# Design review: a minibinder for Paenibacillus amidophosphoribosyltransferase

Target sequence: MAQYKFRENERYLSILGYMALFAYHQVLLQQLMYKQSPRIDLITYVPVSETRLQERGFNQAEQLARIVAQYAHVPVQSLLQRNRHTIKQSMKSRGNRIEDMKDVFSAVNNANHQLQSLFKIRNPNNPDSQTLRILLVDDVYTTGSTINACAHQLKKSIDPVHKLEIYSLTWARS

Starting binder, 80 residues: MNEEVKKVQKELSELAKKYGIKIEVKVIDDDEDDDDYSDKVLHFNVYLDDDDDDDDDLEKNLKALFKRSPKIKKKLLKKK

Predicted structure:
């Protein structure tokens, strides 16, 4: 929170934003290297914890997602939420984090509706239109368990005839 | 086809090296049992190389990178 409210925090967010834009280009390049038509259809983000929201007043992952979305001309949507069980889970031993992450997140109630509207905008007669490519943004490096749990909930929220391809973007120290 | 992709790949690699940007890419959730869900999440973890030590120049260099990035994006999206 404090990092993004003052002039030095504005510089830090600007740097993270530029790195996110660079990473977006790397995602497109990776798609080309796999001989896919490059695109991202939608950007979403990992929901901030209640503790962090009260400390910061905002979701940093959401801010980064919106920077990329504005550049890419791609919609950003809130598709995920943290369950209230997260408080109990955060007090448990860290040895259980992977299994405990299964219940930390869920798709928001209208996630299917939001995703279905994007499938409809794309040409329904084109087989490529049955797949949405989603960029999932989190602002903190993880061992993958957060990203995996979020991706699982997104895929669980759609009709079986449709497919999500998920690309994730996080930050780390070298 | 591959010539245009090669040009973009080289340009991005040179920019990453110039600005000290590193991206680690890995597949998450490849447990294998397979089958039906599975899918991979292609994870892009972004960080800066420590060999540069001037934060003021970092922001300036990144801004310069992104004055050119719409041209790179256009090449990648195949607009022609």
């Amino acid at each position: 929170m404090a990092q993004y409210k003052f002039r030095e925090n504005e510089r830090y967010l600007s740097i993270l934003g530029y790195m996110a834009l660079f990473a977006y280009h790397q995602v497109l390049l990776q798609q080309l290297m796999y001989k896919q038509s490059p695109r991202i259809d939608l950007i979403t983000y990992v929901p901030v914890s209640e503790t962090r929201l009260q400390e910061r007043g905002f979701n940093q992952a959401e801010q980064l997602a919106r920077i990329v979305a504005q550049y890419a001309h791609v919609p950003v949507q809130s598709l995920l939420q943290r369950n209230r069980h997260t408080i109990k889970q955060s007090m448990k031993s860290r040895g259980n984090r992977i299994e405990d992450m299964k219940d930390v997140f869920s798709a928001v109630n209208n996630a299917n509706h939001q995703l279905q509207s994007l499938f409809k905008i794309r040409n329904p007669n084109n087989p490529d239109s049955q797949t949405l490519r989603i960029l999932l943004v989190d602002d903190v490096y993880t061992t993958g368990s957060t990203i995996n749990a979020c991706a699982h909930q997104l895929k669980k929220s759609i009709d079986p005839v449709h497919k999500l391809e998920i690309y994730s973007l996080t930050w780390a120290r070298s | 086809m591959n010539e245009e992709v090669k040009k973009v790949q080289k340009e991005l690699s040179e920019l990453a090296k110039k600005y000290g940007i590193k991206i680690e890419v890995k597949v998450i959730d490849d447990d294998e049992d397979d089958d039906d869900y599975s899918d991979k999440v292609l994870h892009f973890n972004v960080y800066l190389d420590d060999d540069d030590d001037d934060d003021d120049d970092l922001e300036k260099n990144l801004k310069a990178l992104f004055k050119r990035s719409p041209k790179i994006k256009k090449k990648l999206l195949k607009k022609k």

The site on this amidophosphoribosyltransferase combines a strand edge with a largely hydrophobic helical face. The binder's second strand pairs with the backbone of target Ile166 to Ala172, while its two helices lie against target residues including Ile15, Tyr18, Phe22, His25 and Leu29.

All structures and binding outcomes here are computed, not measured. Each mutant is compared with the template, meaning the best design so far.

## I28L, D30P and V46L

These substitutions leave the binder's predicted hold on the target tighter. On the pairing strand, Leu46 keeps valine's backbone hydrogen bonds and its contacts with target Met19 and Trp171, and also reaches Ala23, perhaps filling the space better. Binder Leu28, on the first strand, settles against target Ile147, and loop residue Pro30 meets target Asn148. Any of the three could contribute, and all enter the template.

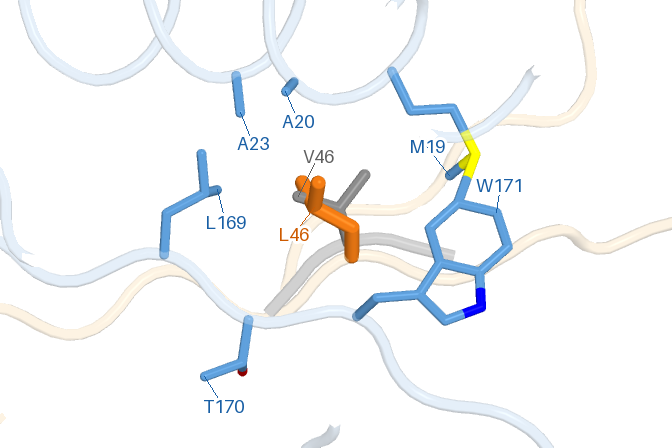
V46L, with the old side chain gray, the new one orange, and target residues including Met19, Ala23 and Trp171 blue. The close-ups each come from a single predicted structure, whose polar contacts are dashed; a bond that most other predictions lack is treated as absent in the text.

## P70K and K80Q

With P70K and K80Q introduced, predicted affinity rises sharply. In the second helix, Pro70 only grazes target Tyr71, whereas Lys70 rests against both Tyr71 and His25. Removing a proline may also regularize the helix. The terminal Gln80 merely brushes the target around Leu32 and Pro38. Elsewhere, binder Leu48 gains a backbone hydrogen bond with target Ser174, and binder Leu12 and Ile21 leave target Phe22, suggesting a broader resettling. Both substitutions are kept.

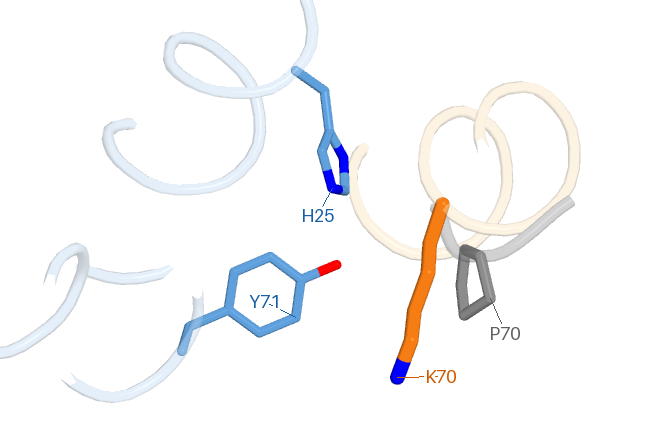
P70K beside target His25 and Tyr71, with the old binder laid onto the new pose.

## Y47F, S69R and L76F

This trio seems to hurt modelled binding badly. In the second helix, Ser69 fits against target Phe22 and hydrogen-bonds to His25; the much longer arginine trades both for Tyr71. Phe76 loses leucine's contact with target Leu32, while Phe47 on the strand keeps target Ala172 and adds Tyr141. Extra bulk may unseat the helix, though no substitution is tested alone. The template stands.

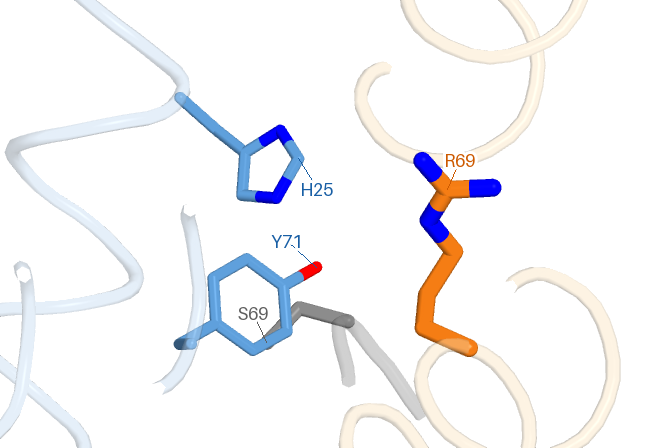
S69R near target His25 and Tyr71, with the old binder laid onto the new pose.

## K6M, E59W and L62H

Together these leave the computed hold looser. In the first helix, Met6 loses lysine's contact with target Met33. In the second, Trp59 lies against target Arg11 and Ser14, giving up glutamate's hydrogen bond to Ser14 and its packing with Ile15 and Tyr18. Binder Leu62 covers target Ile15 and Met19, but the more polar histidine only skims Tyr18. Poorer coverage of this hydrophobic patch is a plausible cause, and the mutant is dropped.

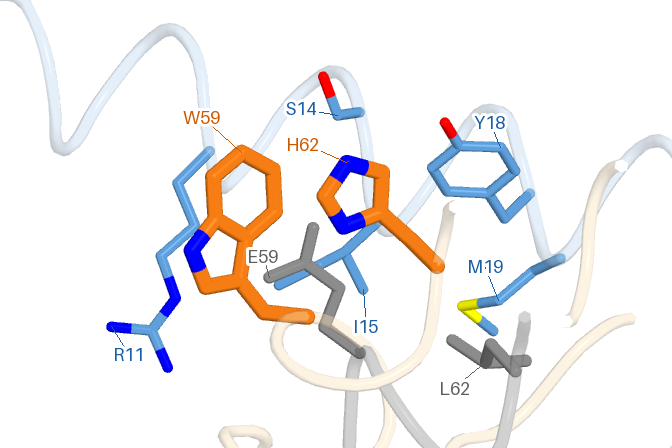
E59W and L62H among target Arg11, Ser14, Ile15, Tyr18 and Met19.

## L42E and D50Y

With L42E and D50Y in place, expected affinity falls steeply. Glu42 preserves the strand pairing and contact with target Tyr167, but not with Gln30. In the loop after the strand, Tyr50 forfeits aspartate's salt bridge to target Arg173 and finds no other partner. The missing charge pair, an acid on the pairing strand, or both may be responsible. Neither substitution is kept.

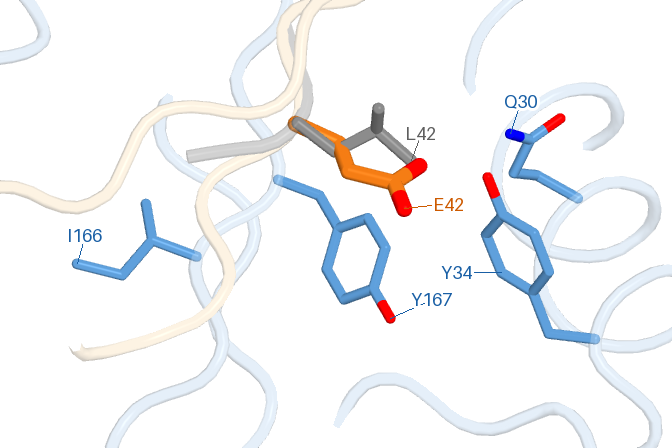
L42E with target Gln30, Tyr34, Ile166 and Tyr167.

## Q9M and L28E

This pair seems to help predicted binding. In the first helix, Gln9 hydrogen-bonds to target Gln30; Met9 instead lies across Leu29, Gln30 and Met33, a mostly nonpolar surface that should suit its flexible side chain. The binder's N-terminus also engages target Met33 and Tyr34. Glu28 gives up leucine's packing with target Ile147 and scarcely reaches Asn148. The contacts point toward the helix without separating the two effects, and both substitutions join the template.

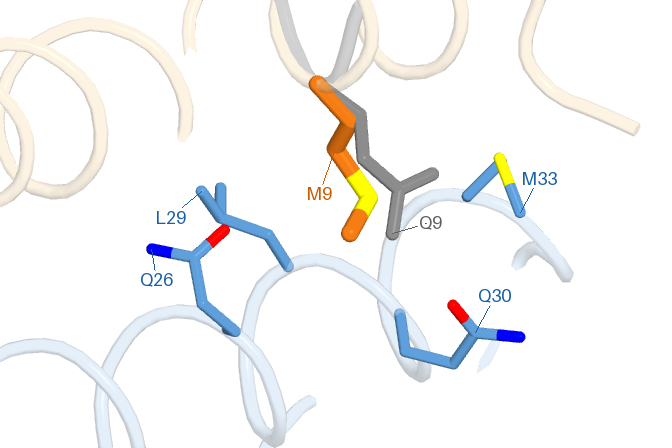
Q9M with target Gln26, Leu29, Gln30 and Met33.

## D36L and F44L

D36L and F44L leave the modelled hold about as it was. Leu44 retains the backbone bonds to target Ser168 and Thr170 and the packing with Gln26 and Val27, exchanging Gln30 for Ala23. An aromatic ring therefore appears optional at this strand position. Binder loop position 36 has no lasting contact before or after. The template is unchanged.

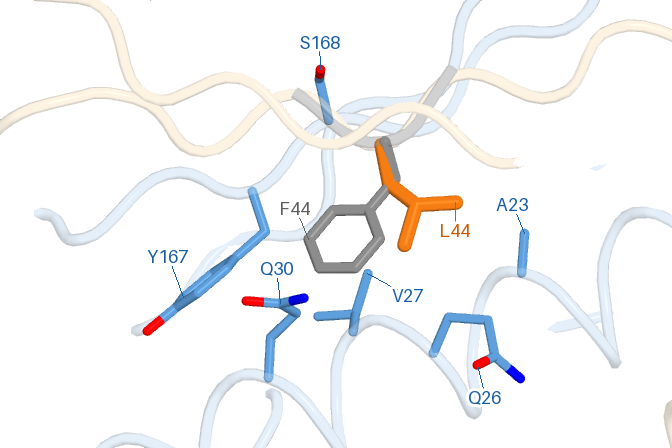
F44L amid target Ala23, Gln26, Val27 and Gln30.

## L42K and D55L

With L42K and D55L introduced, computed affinity holds roughly steady. Like glutamate earlier, Lys42 keeps the strand pairing and target Tyr167 while losing Gln30, so that loss alone is unlikely to explain the earlier drop. In the second helix, Leu55 still touches target Ile15 but cannot form aspartate's salt bridge to Arg173, which appears dispensable. Neither is adopted.

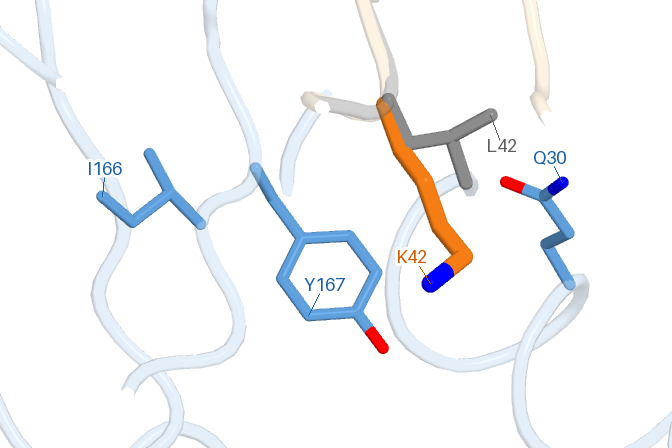
L42K beside target Gln30, Ile166 and Tyr167.

## L42K and H43S

This combination looks very damaging to predicted binding. Lys42 behaves as before. Its strand neighbor His43 rests on target Ile147 and hydrogen-bonds to Asn148 and Ser168, whereas the short serine reaches only Ser168. Binder Glu59 also loses packing with target Ile15 and Tyr18. Since L42K is tolerated alongside D55L, losing histidine's mix of bulk and polarity is the likelier cause. The template stays.

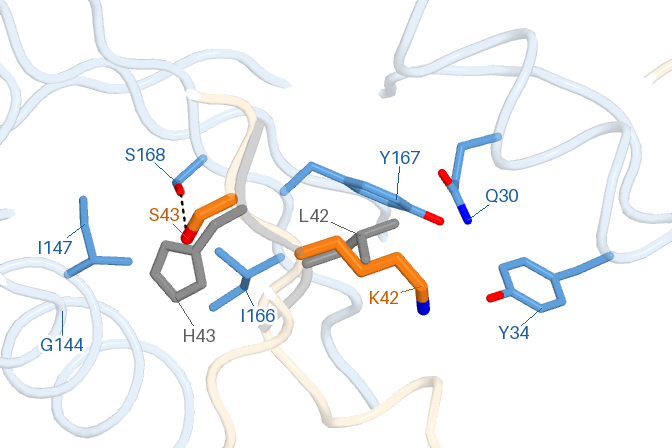
L42K and H43S with target residues including Ile147, Tyr167 and Ser168.

## D36P and Y47F

These two leave the expected hold essentially unchanged. Pro36, like aspartate, finds no stable partner. Phe47 stays on target Ala172 but loses Tyr141. The tyrosine hydroxyl seems unnecessary, which shifts suspicion for the earlier Y47F mutant toward S69R and L76F. The salt bridge from binder Asp39 to target Lys155 also lapses without evident cost. The mutant is set aside.

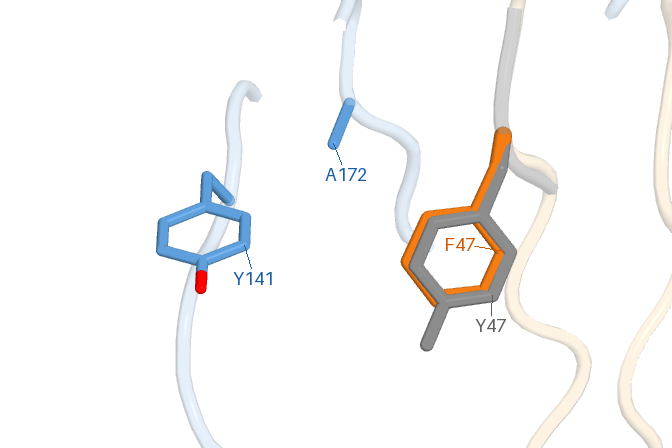
Y47F next to target Tyr141 and Ala172.

## L12G and D56E

With L12G and D56E, modelled affinity drops heavily. In the second helix, Glu56 touches target Arg11 but loses aspartate's salt bridge. Binder position 12 makes only glancing contact as either leucine or glycine, so direct contacts explain little there. Glycine might destabilize the first helix, consistent with binder Asn2 letting go of target Met33. Both substitutions are discarded.

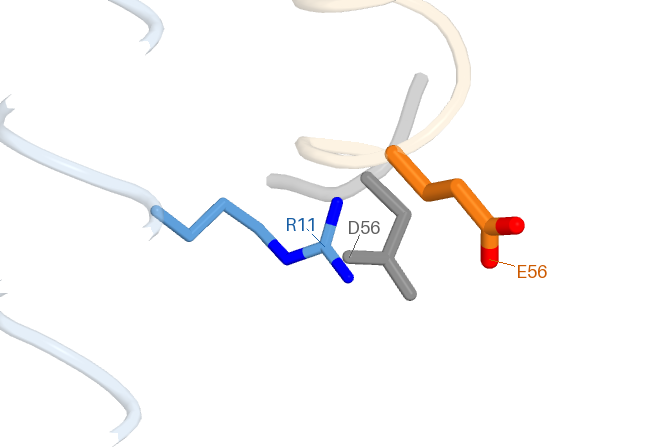
D56E beside target Arg11.

## E28H and D36Y

This pair seems neutral for computed binding. His28 sits against target Asn148, which glutamate only grazes, and Tyr36 remains without a steady partner. The added packing brings no clear benefit, suggesting that binder position 28 is peripheral. The template keeps Glu28 and Asp36.

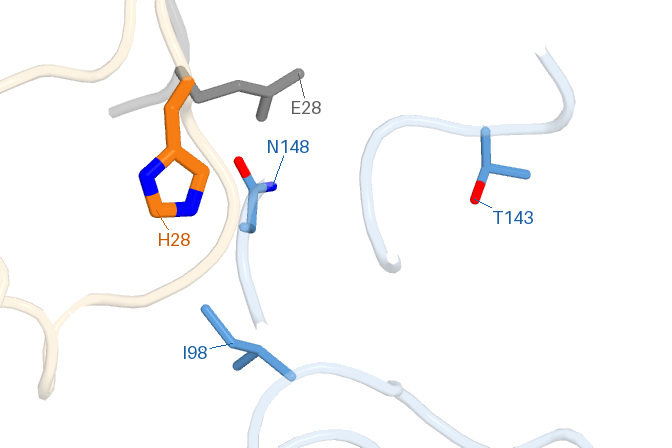
E28H near target Ile98, Thr143 and Asn148.

## E59R and L62E

E59R and L62E leave the predicted hold far looser. The mutant cannot be placed reliably on the target, so its contacts are unknown. In the template, Glu59 hydrogen-bonds to target Ser14, and Leu62 covers target Ile15 and Met19. Burying an acid on that patch would probably be costly, and Arg59 might repel target Arg11. Neither is carried forward.

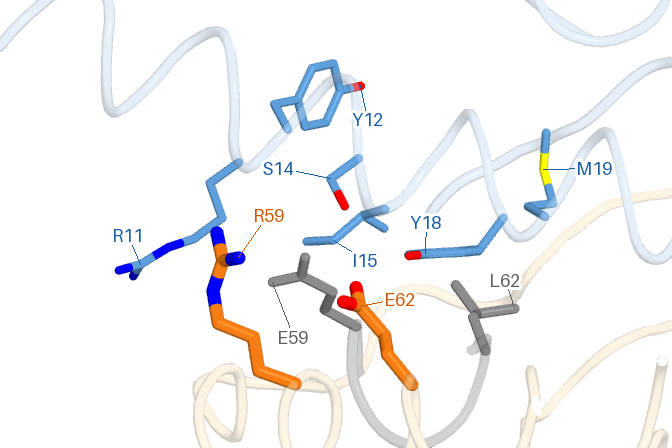
E59R and L62E laid onto the template's pose, with target residues including Arg11, Ser14, Ile15 and Met19.

## V5A, Y37E and S69A

With these three introduced, expected affinity stays about level. In the first helix, Ala5 keeps target Leu32 and Met33 but falls short of Leu29. Binder loop position 37 stays disengaged. Ala69 retains packing with target Phe22 and His25 without serine's hydrogen bond; set beside the arginine mutant, this suggests that small size matters more than the hydroxyl. The template is retained.

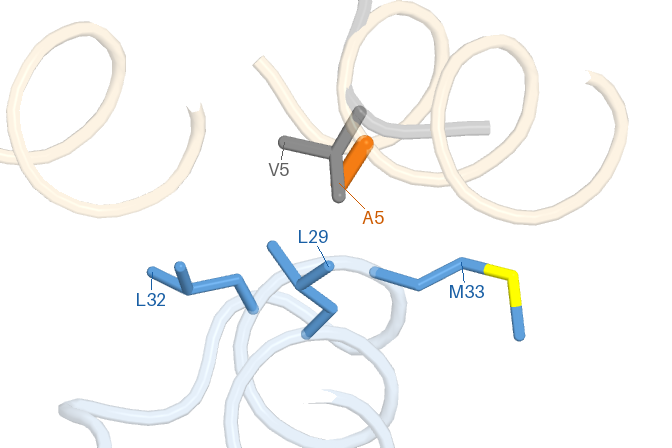
V5A with target Leu29, Leu32 and Met33.

## D56N and K73Y

This pair appears to make little difference to predicted binding. In the second helix, Lys73 contacts target His25, and tyrosine extends that to Leu28, Leu29 and Pro38. Asn56 loses the salt bridge to target Arg11. The effects may cancel, or both may be small. Either way the bridge looks nonessential, making glycine the stronger suspect in the L12G and D56E mutant. Neither substitution is adopted.

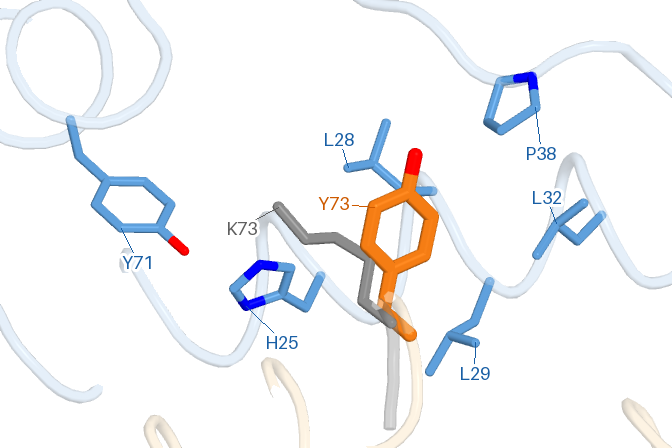
K73Y with target residues including His25, Leu28, Leu29 and Pro38.

## The design with Q9M, I28E, D30P, V46L, P70K and K80Q

The best design overall is the template established by Q9M and L28E. It has a confidently modelled interface and is predicted to bind far better than the starting binder.

Final sequence: MNEEVKKVMKELSELAKKYGIKIEVKVEDPDEDDDDYSDKVLHFNLYLDDDDDDDDDLEKNLKALFKRSKKIKKKLLKKQ

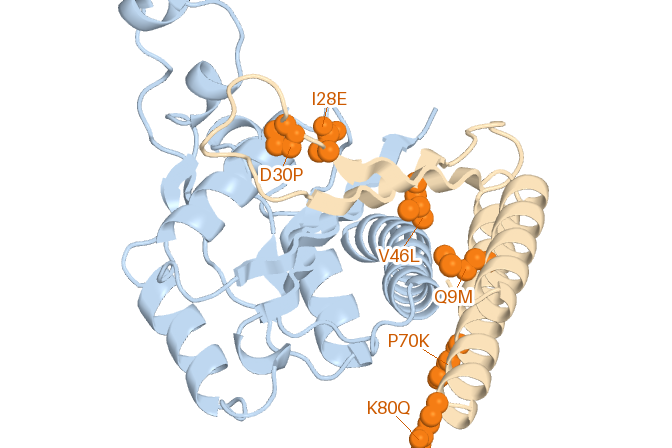
The whole final complex, with the target pale blue, the binder pale orange, and side chains that differ from the start as orange spheres.

## What this target wants from a binder

The predictions favor a binder strand, residues 42 to 48, paired with target Ile166 to Ser174. Along it they favor histidine at 43 for packing and hydrogen bonding, phenylalanine or leucine at 44, leucine at 46, and either tyrosine or phenylalanine at 47, followed by Asp50 facing target Arg173.

Against the helical face, they favor nonpolar binder side chains: Met9 over target Leu29 and Met33, and Leu62 over target Ile15 and Met19. The second helix also fares best with glutamate at 59, a small residue at 69, and lysine rather than proline at 70. Binder positions 28, 36 and 37 appear permissive.

They argue against glycine at binder position 12, an acid at 42, serine at 43, polar residues at 62, and added bulk at 59, 69 or 76. Because every mutant combines substitutions, each of these single-position preferences remains an inference.